The starting design was a 94-residue minibinder that lay against a largely helical face of its target, a DUF1788 domain-containing protein from Fusobacteriaceae.

Target sequence: MVKIMKDRFKELIKKIKSDEFYNNRGLANEVPFYIFDYNPKYELEIRDFVKNKLLPSLEDNERLKAVEIDIFELLLESMRNDNILDMAFEIEEKKGAKFLYEKLKKSFNTEIIMKYISQKTKEQNFLILTGVGKIFPIVRTHTILNNLQNIFDHTKVLLFFPGEYTSTDLRLFGFEDNNYYRAFKI

Starting binder sequence: MPSEEERERRARERVEELKEEAEVYLADLKSGGNSFLREFLARGKLIDLNAAITVEQARKVRAGVARLYLAAMGPKMSPEDREAVEREARELES

Co-folded model of the target and the binder:
């Protein structure tokens, strides 16, 4: 259990630091996406690894400038910036759950999320995405990946995915998503 | 000195205790009504809670659940109850 994950973590760092990884331009001029799938029971080990081992291992890297974005925390930050989180339960009582849901859907609009991601990565060439399991079903992982391909030309993307990636499907927590995209399993 | 096995047993018991405490807060949060926001936030913390295996991890998740509970339920709580939950969160964060 822990040994298998430790081995995967070590191989991931080795791969990211390799010339092969840096020189990979993806297929057909698209952003090379990499997916590290994992059992959700390791969610906190993944965060500890990214924060305390992966990102520090890249601080002195001259060619990869990495940033990590926890997409769940990004959404919460967006909600706090609009002061909606503190008032959401009052809004629900006053205007109902349907009204609140529609308001939140607009705030979690994919365009707005991509704007925040783009803003945080404009001086970086390596994006590490975490927290995607927490945002389902408001924002689906395939929607994020598809939109990132439309925005980035040269930014590499590593997605930590709590589920299973078969070269054609993402299965969040064991559920099929039935969307195809080109990615590299790592 | 306690054996390594006894320390591991105590740690597992403490982790389970922290998880049970967090689950009480999350269940109470969800019972506040059918709310997309309540379900969304509770599920996010439950994912973390199910992943906690060390005392340090469980303490951090438990503190985060207390902070979420304060944000969601605070307007309906007495000042004394709010302070008690906040003090609890600070102790877990220390």

Every structure and effect on binding described here is a computed guess, presumably a sensible one, and none was measured.

The binder's second helix supplied most of the interface. At one end, its F36, L37 and F40 met a hydrophobic surface that included target F72, F89, Y101 and I138. Farther along, binder R43 hydrogen-bonded to the target's backbone, and binder D48 paired with positive charges. The third helix added contacts alongside.

## Trial 1: F40I

The replacement F40I was predicted to diminish binding. The phenylalanine had rested against target F72, I135 and I138, and with isoleucine the binder could not be placed reliably. Isoleucine is also hydrophobic, but it is shorter and branches near the backbone, so it may have lacked the reach.

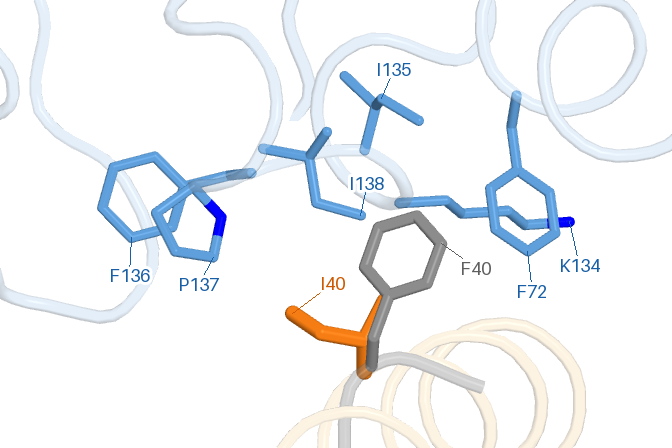
F40I, with the old side chain in gray, the new one in orange, and target residues including F72, I135 and I138 in blue. Throughout, dashed lines are the polar contacts of just the one model drawn; the text counts only contacts that most of the models share.

## Trial 2: D48W

With D48W, predicted binding was much weaker. The aspartate had formed salt bridges with target R47 and K134, despite the nearby negative charge of target E43. Tryptophan put a bulky, neutral ring in this charged spot, which probably explains why no dependable complex emerged.

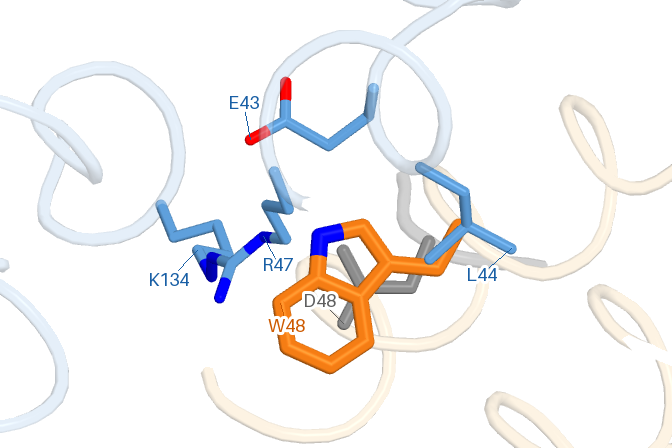
D48W beside target E43, L44, R47 and K134.

## Trial 3: D48K

Reversing the same charge with D48K was predicted to be very harmful, and the binder's position became uncertain. Lysine might have complemented target E43, but it would also have faced positive target R47 and K134. Together, the two replacements suggested that pairing with these positive residues mattered more.

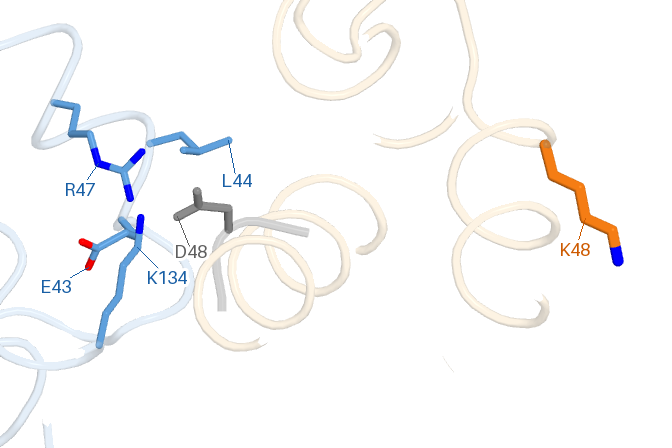
D48K laid onto the earlier design's pose, with target E43, L44, R47 and K134.

## Trial 4: R38F

R38F weakened predicted binding. The arginine had lain against target F89, a plausible partner for another aromatic ring, yet the variant had no trustworthy placement. Arginine's flexibility or its charge near target E92 may have mattered, though the contacts did not settle this.

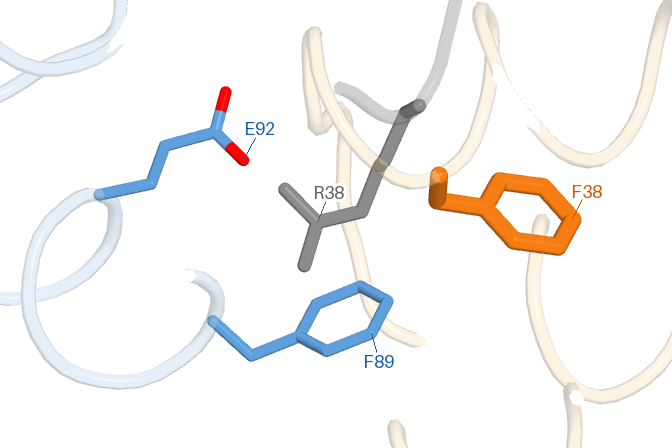
R38F near target F89 and E92.

## Trial 5: P75K

P75K was predicted to be harmless, leaving binding about the same. The proline, in the third helix, had no consistent target contact, whereas lysine touched target D86 and formed a salt bridge with target E90. Exposed ion pairs often gain little because water competes for both partners, which may have applied here. The starting design remained the incumbent, the best so far.

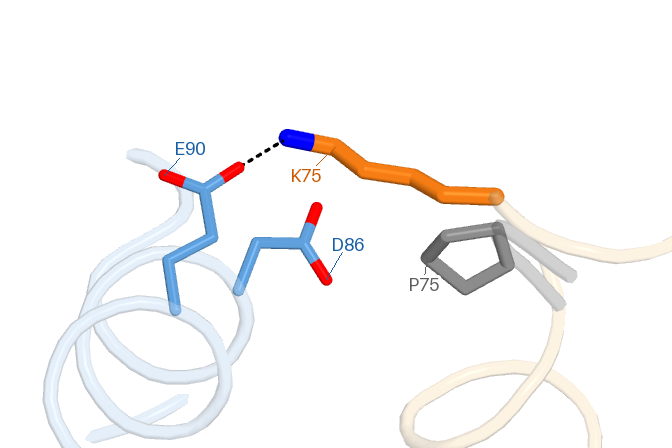
P75K with target D86 and E90.

## Trial 6: S31R

Predicted binding was stronger with S31R, which was carried forward in a new incumbent. Neither side chain at this loop position made lasting contact with the target. Elsewhere, binder F36 gained contact with target F108, while binder L37 lost target A88. These changes offered no clear explanation.

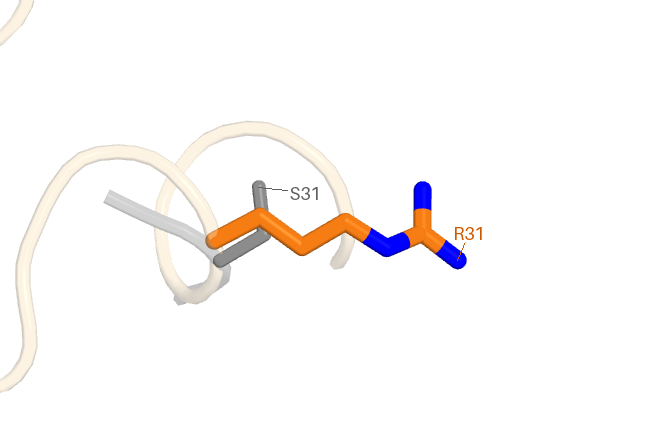
S31R, with the old binder laid onto the new pose and no target residue near enough to draw.

## Trial 7: A51S

A51S, in the second helix, was predicted to be harmful. Serine kept alanine's contacts with target K41, E43 and L44 and added a hydrogen bond to the backbone of that leucine. The bond may not have repaid the cost of stripping water from the hydroxyl. Distant contacts also changed, including the loss of the incumbent's salt bridge between binder R38 and target E92.

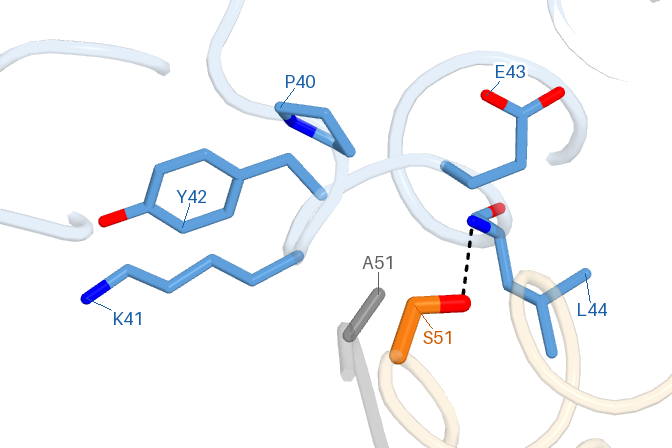
A51S beside the target stretch from P40 to L44.

## Trial 8: I47T

The replacement I47T left predicted binding weaker. Both side chains leaned from the second helix onto target E43 and K134. Charged residues have hydrocarbon stems, and the larger, nonpolar isoleucine probably covered these better than threonine did.

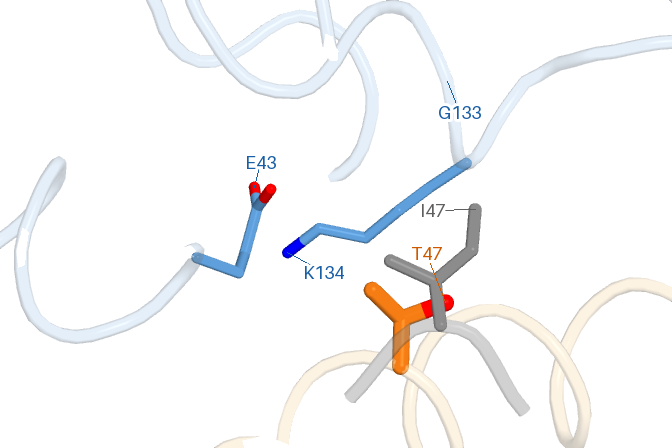
I47T with target E43, G133 and K134.

## Trial 9: S35K

S35K was predicted to diminish binding. The serine, in the loop just before the second helix, had hydrogen-bonded to target E92. Lysine only grazed that glutamate despite its opposite charge. The binder shifted, and its F36 and L37 lost target L104 while gaining other contacts. A short hydrogen-bond donor apparently fitted better than a long, charged one.

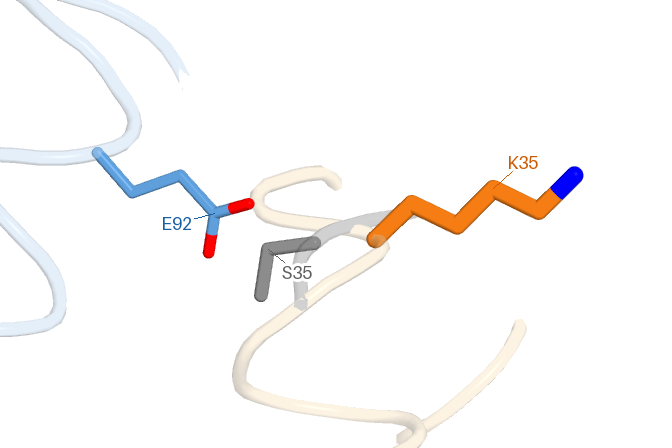
S35K and target E92, with the old binder laid onto the new pose.

## Trial 10: R43F

Predicted binding fell sharply with R43F. The arginine had donated hydrogen bonds to the backbone of target G133 and F136. A phenyl ring cannot do this, a likely reason why the variant found no convincing position on the target.

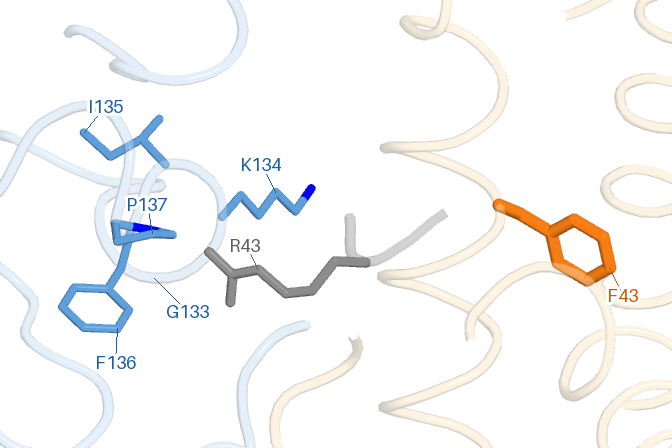
R43F laid onto the earlier design's pose, beside target G133 through P137.

## Trial 11: F40R

F40R was predicted to be roughly neutral and was not kept. Phenylalanine's contacts with target F72, I135 and I138 gave way to hydrogen bonds with the backbone of target G133 and F136. The binder shifted, and its own backbone gained hydrogen bonds to target E92. Polar contacts seem to have offset the lost packing, an exchange unavailable to isoleucine.

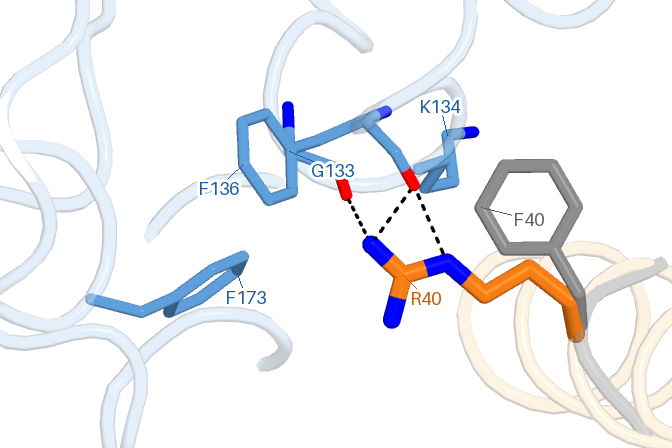
F40R with target G133, K134, F136 and F173, the old binder laid onto the new pose.

## Trial 12: A71K

A71K was predicted to boost binding, and it joined S31R in the incumbent. From the third helix, lysine preserved alanine's contact with target F89 and added a salt bridge to target D86. Its stem could lie along the ring while its tip reached the acid, a combination that may explain the gain.

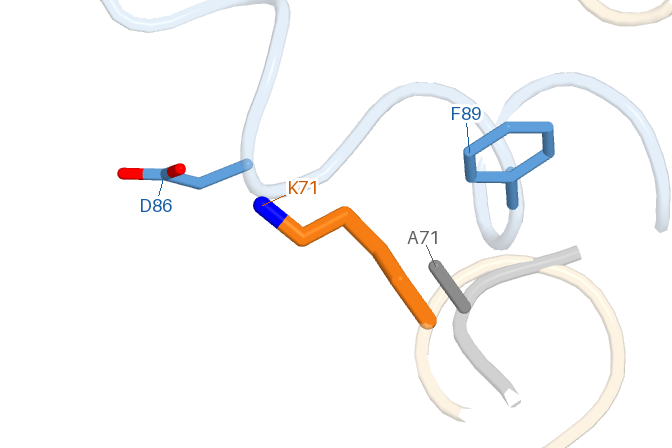
A71K next to target D86 and F89.

## Trial 13: I47T

Repeated on the new incumbent, I47T was again predicted to be harmful. Contacts with target E43 and K134 persisted, while binder F40 lost target I135 and binder R43 gained target K134. The same outcome in both backgrounds supported a preference for nonpolar bulk here.

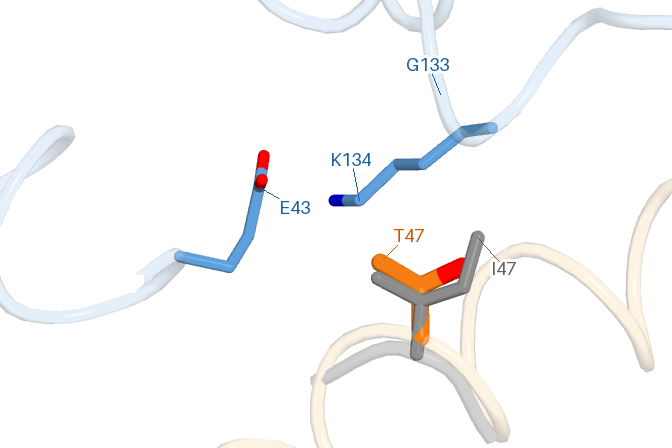
I47T alongside target E43, G133 and K134.

## Trial 14: G44Y

G44Y made predicted binding far weaker. The glycine, in the second helix, had only brushed target F72 and K134, and the tyrosine variant could not be positioned with any certainty. The gap between helix and target was probably too narrow for a large ring.

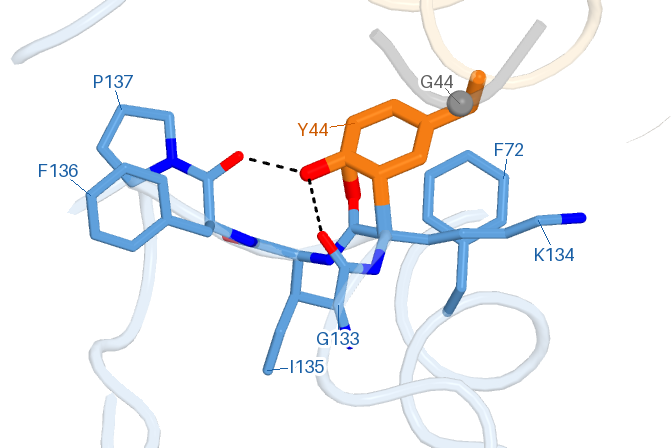
G44Y among target F72 and G133 through P137.

## Trial 15: G44A

G44A was predicted to be helpful and was kept. Alanine settled against target F72 and K134, which glycine had scarcely reached. A methyl group plausibly filled the space that tyrosine would have crowded, and alanine also favors helices more than glycine does. Meanwhile, binder F36 traded target F108 for A97 and P137, so the gain may not have been purely local.

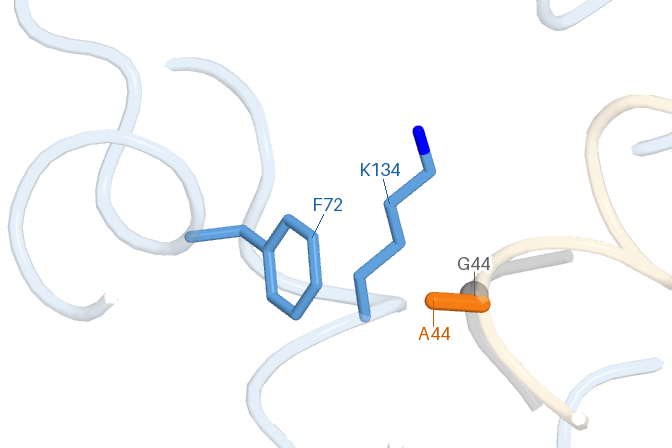
G44A with target F72 and K134.

## The final design

The best design combined S31R, A71K and G44A. Its predicted binding was much stronger than the starting design's, and its interface was modelled with confidence.

Final binder sequence: MPSEEERERRARERVEELKEEAEVYLADLKRGGNSFLREFLARAKLIDLNAAITVEQARKVRAGVARLYLKAMGPKMSPEDREAVEREARELES

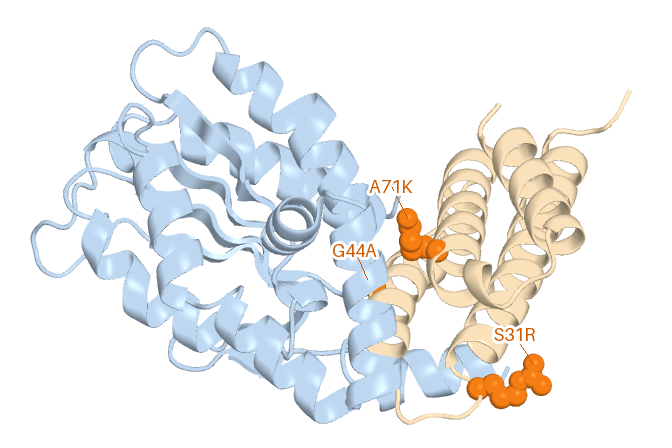
The whole final complex, with the target in pale blue, the binder in pale orange, and the side chains changed by S31R, G44A and A71K as orange spheres.

## What this target wants

The predictions favored an interface carried by the binder's second helix, with large nonpolar side chains at 36, 37 and 40 covering the target's hydrophobic surface, although 36 and 37 were never varied and 40 also tolerated arginine. They favored arginine at binder position 43 to reach the target's backbone, and aspartate at 48 to pair with target R47 and K134. Among the residues tried, alanine best suited the close approaches at binder positions 44 and 51, and isoleucine suited 47.

Around this core, the preferred binder had serine at 35 for target E92, arginine at 38 beside target F89, and lysine at 71 for target D86. Arginine at binder position 31 was favored for reasons that remained unclear.

The predictions argued against aromatic replacements at binder positions 38, 43, 44 and 48, a positive charge at 48, lysine at 35, isoleucine at 40, and small hydroxyl-bearing side chains at 47 and 51.